# Nanobody mutations against a DUF1573 domain-containing protein

The target is a DUF1573 domain-containing protein from unclassified *Alistipes*.

Target sequence: MHGSTDTLRFGRLGSGEIAVLRFQLENTSAKPLVILSTQRSCGCISLDHDAQPLAPGQARTLEMTFDSRGEYGWQLKRMDLILSGAQKPLRIFVEADIE

Starting nanobody, numbered sequentially rather than by an antibody scheme: QVQLVESGGGLVQAGGSLRLSCAASGRTISNYDVGWFRQAPGKEREIVGAILRLGGSTYYADSVRGRVTISRDYAQNTVYLQMNSLKPEDTAVYYCAAPRQLGNYSRIIPENFAYWGQGTQVTVSS

The predicted pose of the binder on its target:
């Protein structure tokens, strides 16, 4: 279990606005956790991460950025985190309603 | 409370460069997202760019992308805006600003920034 952050909701944004949402990634496994890479469904979202291992039971604050330039209406995007020792990526959905 | 003071503005020829400084006191600047904004006469204040507090990621407005760089100096408690290839359209008063250190969500727009410097004038002659 990777915590309760399966959807990050940015709410309403004006078109062209940039927003950031900070959330916790918790290592609930018995092994150190490393974010090896990210894969995203849209260049409009980004997540800055480092390669520092996250010890079992520890959490780290991450930042998800939504760049709404060129977007309108309801948006659902996907960010996959490729994690050390995991066969499936951790999938994070990103939701916003762009006016 | 953090207090911010901009410096480094002045008159420069088109194509020239300037480095603006945003010196912070009262609090450590690296604990804040810091935005650079500008306001030309008769126009609304607009974002130039920002540097985020946790990873130091930067964002730049399309009008300045490729010509500006934002950086931090922890020892000097200062954020810099390096501007290159300046154009007359870049003439404005430049401000650095920081939001309150509350919550985990922020829209990077002037209305969400609480602490503002007094501004420094940049004038680019043709």
């Amino acid at each position: 279990m990777h915590g309760s952050t399966d959807t990050l909701r940015f709410g309403r944004l004006g078109s062209g606005e940039i927003a950031v949402l900070r959330f916790q990634l918790e290592n609930t496994s018995a092994k150190p956790l490393v974010i090896l890479s990210t894969q995203r469904s849209c260049g409009c979202i980004s997540l800055d991460h480092d390669a520092q291992p996250l010890a079992p039971g520890q959490a780290r604050t991450l930042e998800m950025t939504f760049d709404s330039r060129g977007e309108y209406g309801w948006q659902l995007k996907r960010m996959d985190l490729i994690l050390s020792g995991a066969q499936k990526p951790l999938r994070i959905f990103v939701e916003a309603d762009i006016e | 409370q953090v207090q911010l003071v901009e410096s480094g503005g002045g008159l420069v020829q088109a194509g020239g460069s300037l480095r603006l400084s945003c010196a912070a006191s009262g609090r450590t600047i690296s604990n804040y997202d810091v935005g650079w904004f500008r306001q030309a006469p008769g126009k609304e204040r607009e974002i130039v760019g920002a540097i985020l507090r946790l990873g130091g990621s930067t964002y730049y407005a399309d009008s300045v992308r490729g010509r500006v760089t934002i950086s931090r100096d922890y020892a000097q408690n200062t954020v810099y805006l390096q501007m290159n290839s300046l154009k007359p359209e870049d003439t404005a008063v430049y401000y650095c600003a920081a939001p309150r250190q509350l919550g985990n969500y922020s829209r990077i727009i002037p209305e969400n920034f609480a602490y503002w410097g007094q501004g420094t004038q940049v004038t680019v002659s043709s």

All structures and binding effects described here are computed predictions, not experimental measurements.

## S57N/S106V

The S57N/S106V mutant outperforms the starting design in silico and becomes the current lead. In CDR2, N57 packs against target D48, which the shorter serine only grazes. In CDR3, V106 keeps the main-chain hydrogen bond with target V20. Valine favors extended backbones and may steady this strand-like pairing, although either mutation could account for the gain.

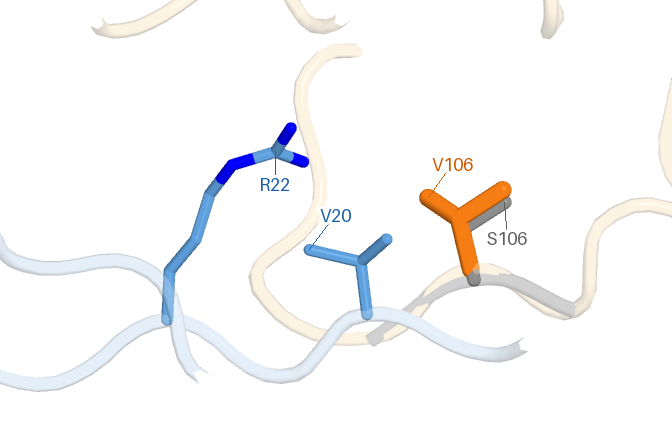
S106V beside target V20 and R22, with the old side chain in gray, the new one in orange and target residues in blue. Each close-up shows one of several predicted models, with close polar atoms joined by dashes; the description keeps to bonds found in a majority of the models.

## Y105D/R107S

Y105D/R107S is a far poorer predicted binder than the current lead, and no reliable binding mode emerges. In the lead's CDR3, Y105 covers target F10, A19 and L21 and hydrogen-bonds to the F10 backbone, while R107 rests on target L13 and forms a salt bridge with E17. Short polar replacements probably sacrifice both the hydrophobic cover and the charge pair.

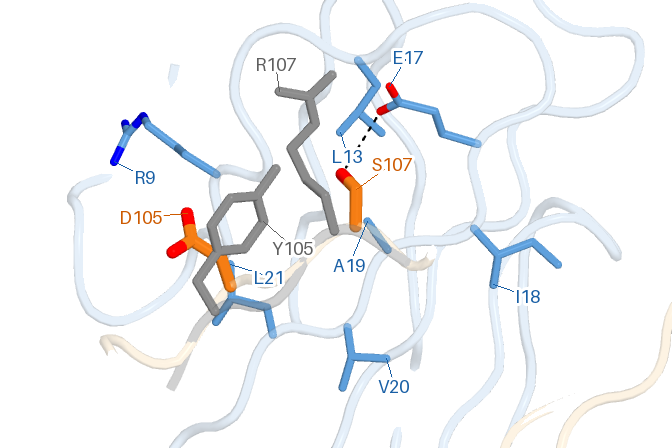
Y105D/R107S with target F10, L13, E17, A19 and L21.

## R53I/G103A

With R53I/G103A, the nanobody underperforms the current lead in silico. Isoleucine at CDR2 position 53 removes a positive charge near target R22 but also gives up packing against it. A103 in CDR3 gains a backbone hydrogen bond to R22, yet binder L54 and N104 stop packing there. The lost packing may outweigh these benefits.

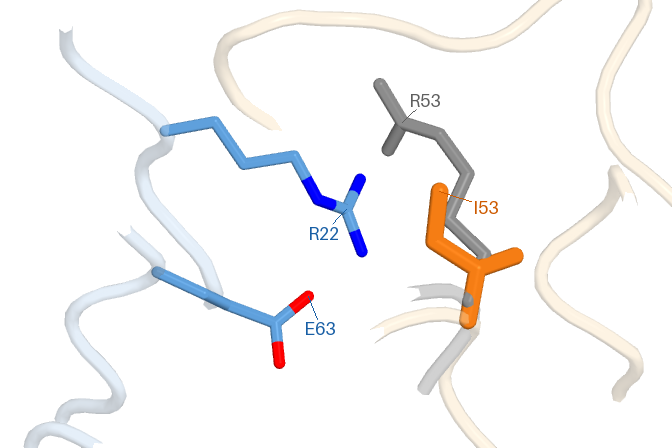
R53I near target R22 and E63.

## V106A/R107K

The CDR3 mutant V106A/R107K is a poorer predicted binder than the current lead. A106 retains the backbone pairing with target V20. K107 preserves the contacts with target L13 and E17 and adds a hydrogen bond to the R12 backbone. Binder N104 no longer packs against target R22, but the contacts otherwise offer little explanation.

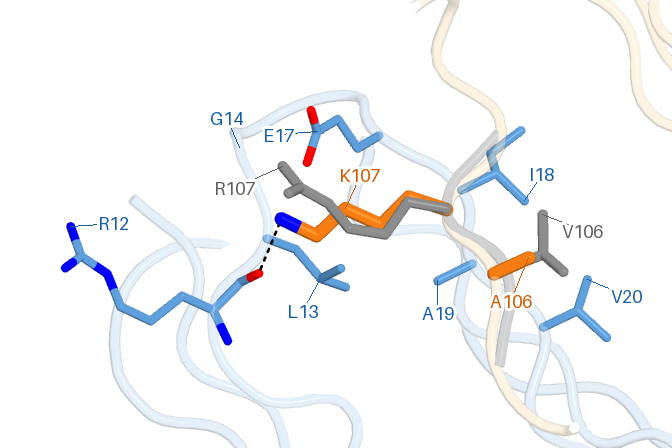
V106A/R107K with target R12, L13, E17 and V20.

## G55T/I108P

G55T/I108P underperforms the current lead by a wide margin in silico and cannot be placed confidently on the target. In the lead, CDR3 residue I108 packs against target I18 and pairs with its backbone. Proline lacks an amide hydrogen and could break that pairing. G55 only skims target D48, but threonine may restrict the CDR2 turn.

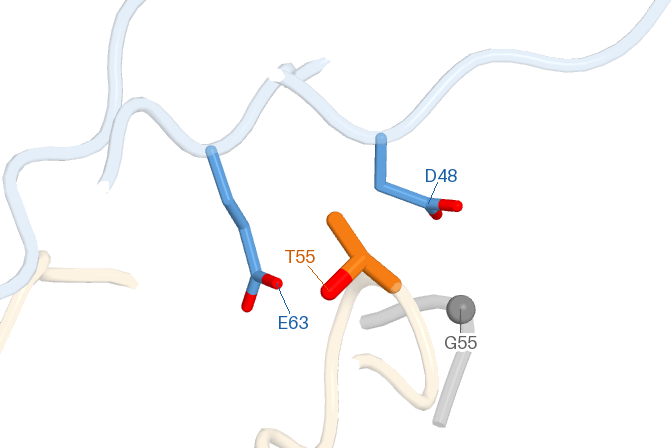
G55T, overlaid on the current lead's pose, near target D48 and E63.

## R53K/L54I

The CDR2 mutations R53K/L54I give a poorer predicted binder than the current lead. K53 still places a positive charge against target R22. Like leucine, I54 packs against target R22, T61 and E63 and makes a backbone hydrogen bond to E63. These unchanged contacts do not explain the decline.

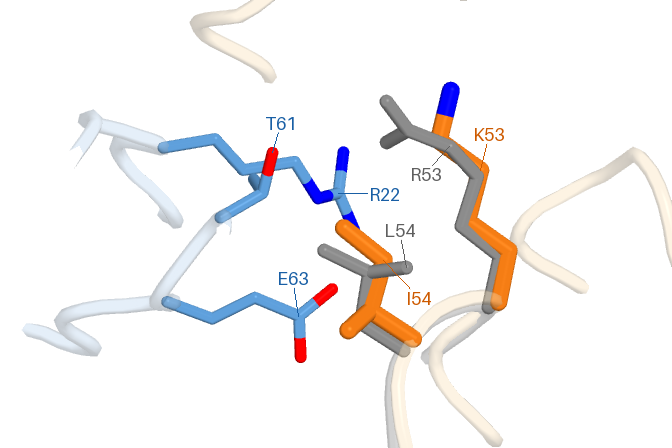
R53K/L54I with target R22, T61 and E63.

## D33I/Y105I

D33I/Y105I outperforms the current lead in silico and takes its place. At CDR1 position 33, aspartate forms a salt bridge with target R22 but lies near the like-charged E63, whereas isoleucine packs against V20 and E63. In CDR3, I105 keeps the hydrophobic contacts with target F10 and L21, without tyrosine's hydrogen bond or A19 contact.

CDR2 also rearranges. Binder R53 leaves target R22 for a salt bridge and backbone hydrogen bond with E63, L54 also leaves R22, and L52 shifts from target E63 to D48. Improved charge pairing plausibly contributes, though the two mutations are not tested separately.

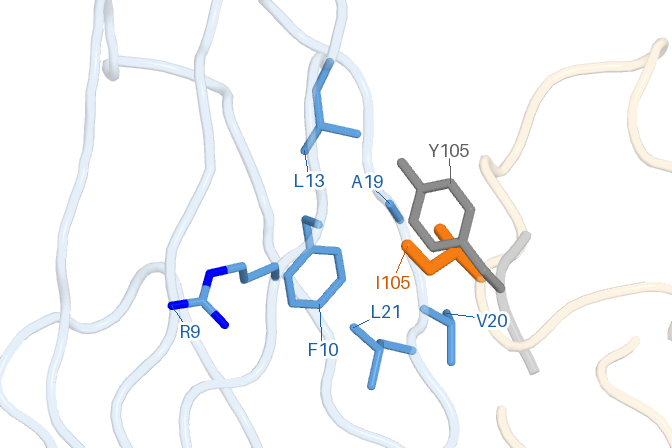
Y105I with target F10, A19 and L21.

## L54H/N57M

Relative to the current lead, L54H/N57M is a poorer predicted binder. In the lead's CDR2, L54 now packs against target H49 and makes a backbone hydrogen bond to D48, while N57 hydrogen-bonds with target S46, L47 and D48. H54 makes only glancing contacts, and M57 packs against S46 and D48 without those bonds. Nonpolar contact seems an inadequate substitute for this polar network.

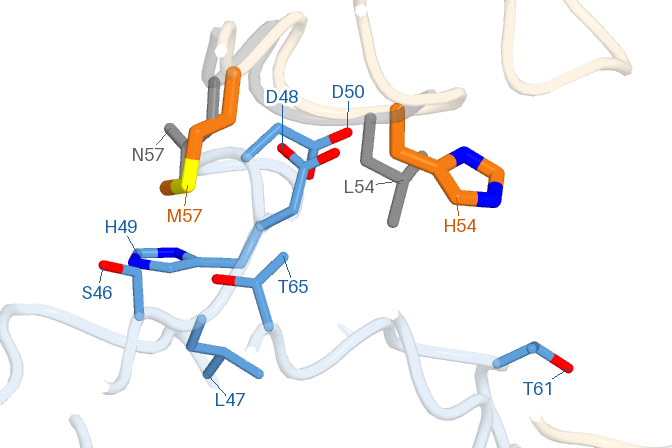
L54H/N57M with target S46, L47, D48 and H49.

## L54S/G103F

In silico, L54S/G103F greatly underperforms the current lead. S54 in CDR2 loses the packing against target H49, and the backbone bonds from binder positions 54, 56 and 57 to target D48 disappear. F103 in CDR3 adds bulk but scarcely reaches target R22. Leucine may help seat the whole CDR2 turn.

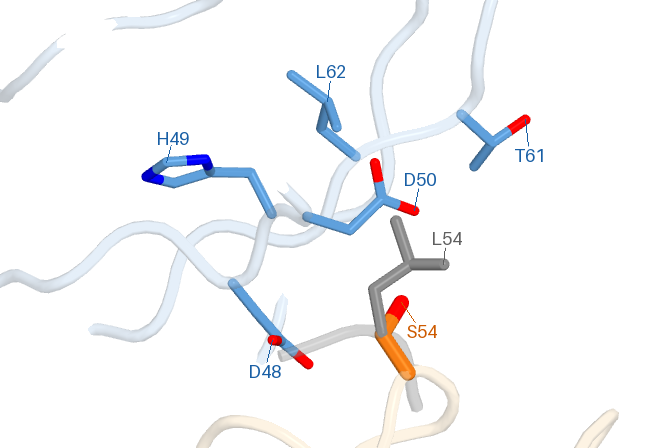
L54S near target D48, H49 and D50.

## I33S/V106S

I33S/V106S yields a much poorer predicted binder than the current lead. S33 in CDR1 hydrogen-bonds to target E63 but gives up packing against it and V20. Binder L52 also loses V20, and R53 loses its bonds to E63. S106 in CDR3 keeps its backbone pairing, so the visible damage suggests a need for hydrophobic bulk around V20, although position 106 may also matter.

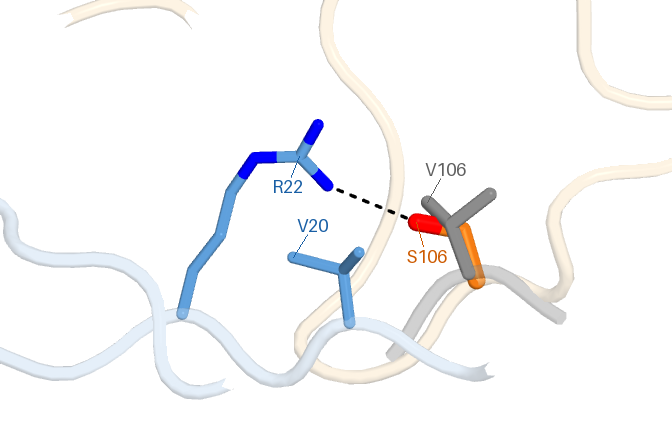
V106S beside target V20 and R22.

## R107W/I109T

The CDR3 mutant R107W/I109T underperforms the current lead heavily in silico. W107 packs against target L13 and A19 but cannot form arginine's salt bridge with E17. T109 largely loses isoleucine's packing against that same glutamate. Added aromatic surface apparently does not compensate for releasing E17.

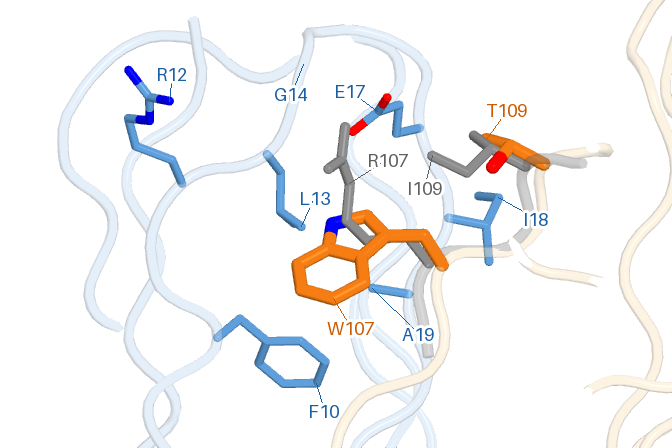
R107W/I109T with target L13, E17 and A19.

## N57D/Q101D

N57D/Q101D makes the nanobody a poorer predicted binder than the current lead. D57 in CDR2 puts a negative charge beside target D48, a likely source of repulsion, and loses the hydrogen bonds to S46 and L47, although binder Y59 picks up S46. In CDR3, D101 forms no salt bridge with target R22 and loses most of glutamine's contact with it.

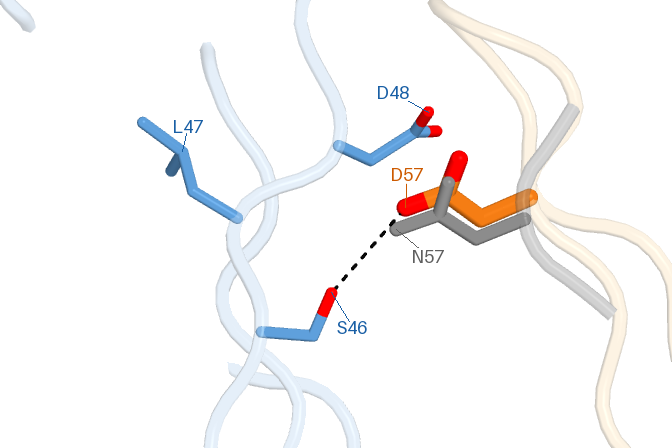
N57D with target S46, L47 and D48.

## R53F/I109H

For R53F/I109H, the result is a far poorer predicted binder than the current lead. F53 in CDR2 keeps its packing and backbone bond with target E63 but loses the salt bridge and the hydrogen bonds to D48 and T61. H109 in CDR3 no longer rests on target E17. A neutral ring is probably ill suited to the acidic surroundings of position 53.

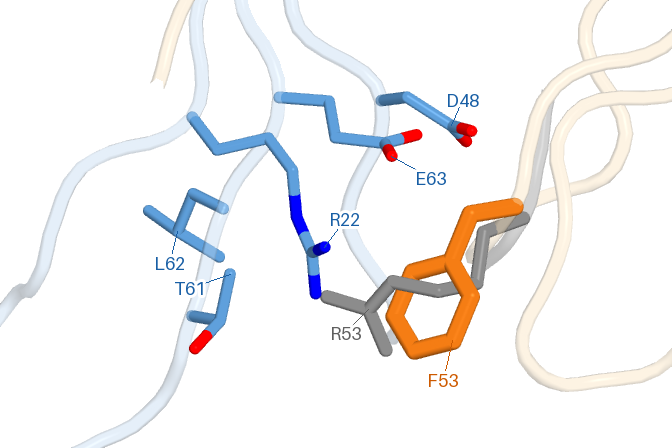
R53F with target D48, T61 and E63.

## L52T/G55P

The CDR2 mutant L52T/G55P markedly underperforms the current lead in silico. T52 only brushes target V20 and D48, against which leucine packs. P55 contacts target D48 and H49 but cannot donate a backbone hydrogen bond, and binder L54 and G56 also lose their bonds to D48. The turn appears to need free backbone amides facing this carboxylate.

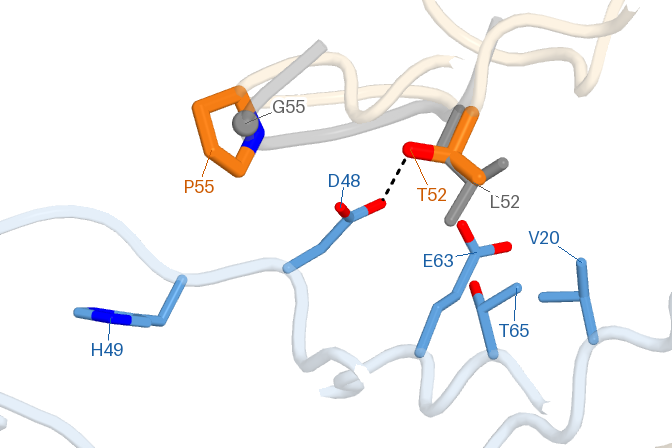
L52T/G55P with target V20, D48 and H49.

## N104D/I108L

With the CDR3 mutations N104D/I108L, the nanobody is a better predicted binder than the current lead and replaces it. D104 keeps the backbone pairing with target R22. L108 still pairs with and packs against target I18, though it leaves V20, and binder I109 stops packing against target E17. Meanwhile, the backbones of binder R100, Q101 and L102 gain hydrogen bonds to R22. Aspartate may help organize the loop around this arginine, but it shows no salt bridge, and its effect cannot be separated from that of L108.

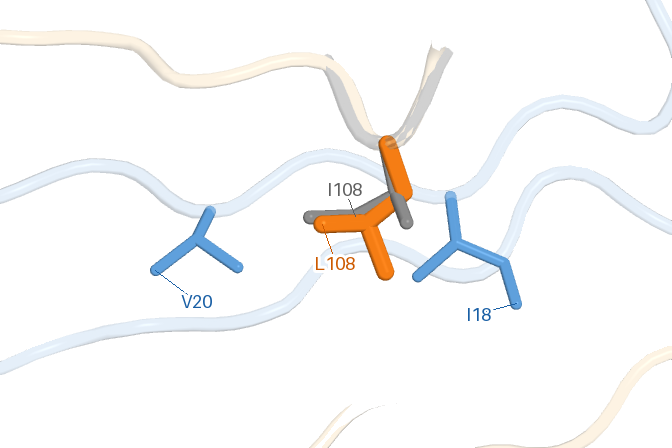
I108L with target I18 and V20.

## Q101M/R107K

Q101M/R107K performs about as well as the current lead in silico and is not carried forward. Within CDR3, M101 retains the bond to target R22, as expected for a backbone interaction. K107 keeps the salt bridge with target E17 and trades L13 packing for a hydrogen bond to the R12 backbone. This tolerance hints that alanine caused the earlier V106A/R107K decline, although the backgrounds differ.

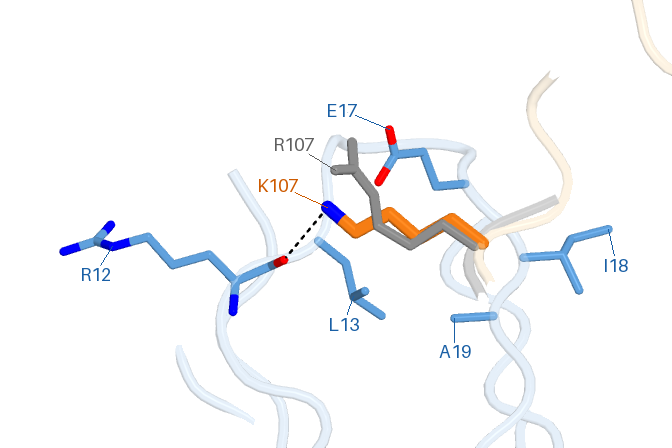
R107K with target R12, L13 and E17.

## The resulting design

The best design carries D33I/S57N/N104D/Y105I/S106V/I108L. It is a far better predicted binder than the starting nanobody, and its interface is modelled with confidence.

Final sequence: QVQLVESGGGLVQAGGSLRLSCAASGRTISNYIVGWFRQAPGKEREIVGAILRLGGNTYYADSVRGRVTISRDYAQNTVYLQMNSLKPEDTAVYYCAAPRQLGDIVRLIPENFAYWGQGTQVTVSS

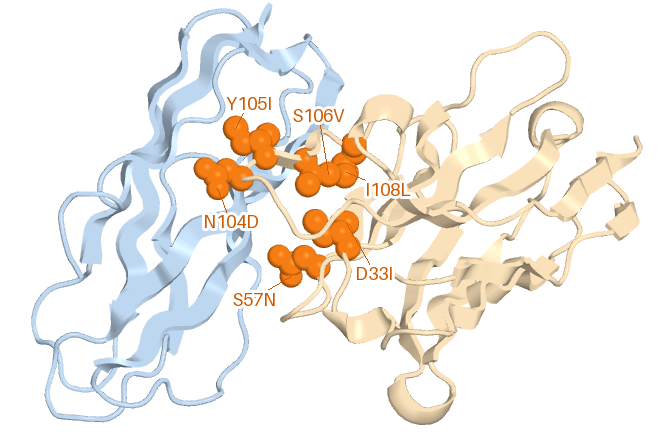
The final complex, with the target in pale blue, the binder in pale orange and side chains that differ from the start as orange spheres.

## What the predictions favor

The predictions favor a CDR3 whose backbone at positions 104, 106 and 108 pairs with target R22, V20 and I18, while the backbone of residues 100–103 also engages R22. The preferred side chains are aspartate at 104, valine at 106 and leucine at 108, with a hydrophobic residue at 105 over target F10 and L21 and a positive charge at 107 for target E17.

In CDR1 and CDR2, they favor hydrophobic I33 and L52 against target V20, R53 paired with target E63, and L54 against target H49. The binder's glycine-rich turn at 54–57 hydrogen-bonds to target D48, and neutral, polar N57 also reaches S46. Binder Y59 on target I18 and T65, and framework Y60 and D62 on target R69, complete the interface.

Because every mutant combines two changes, preferences at single positions remain inferences. The predictions disfavor proline at binder positions 55 and 108, small polar replacements at 33, 52, 54 and 105, loss of positive charge at 53 or 107, and an acidic side chain beside target D48.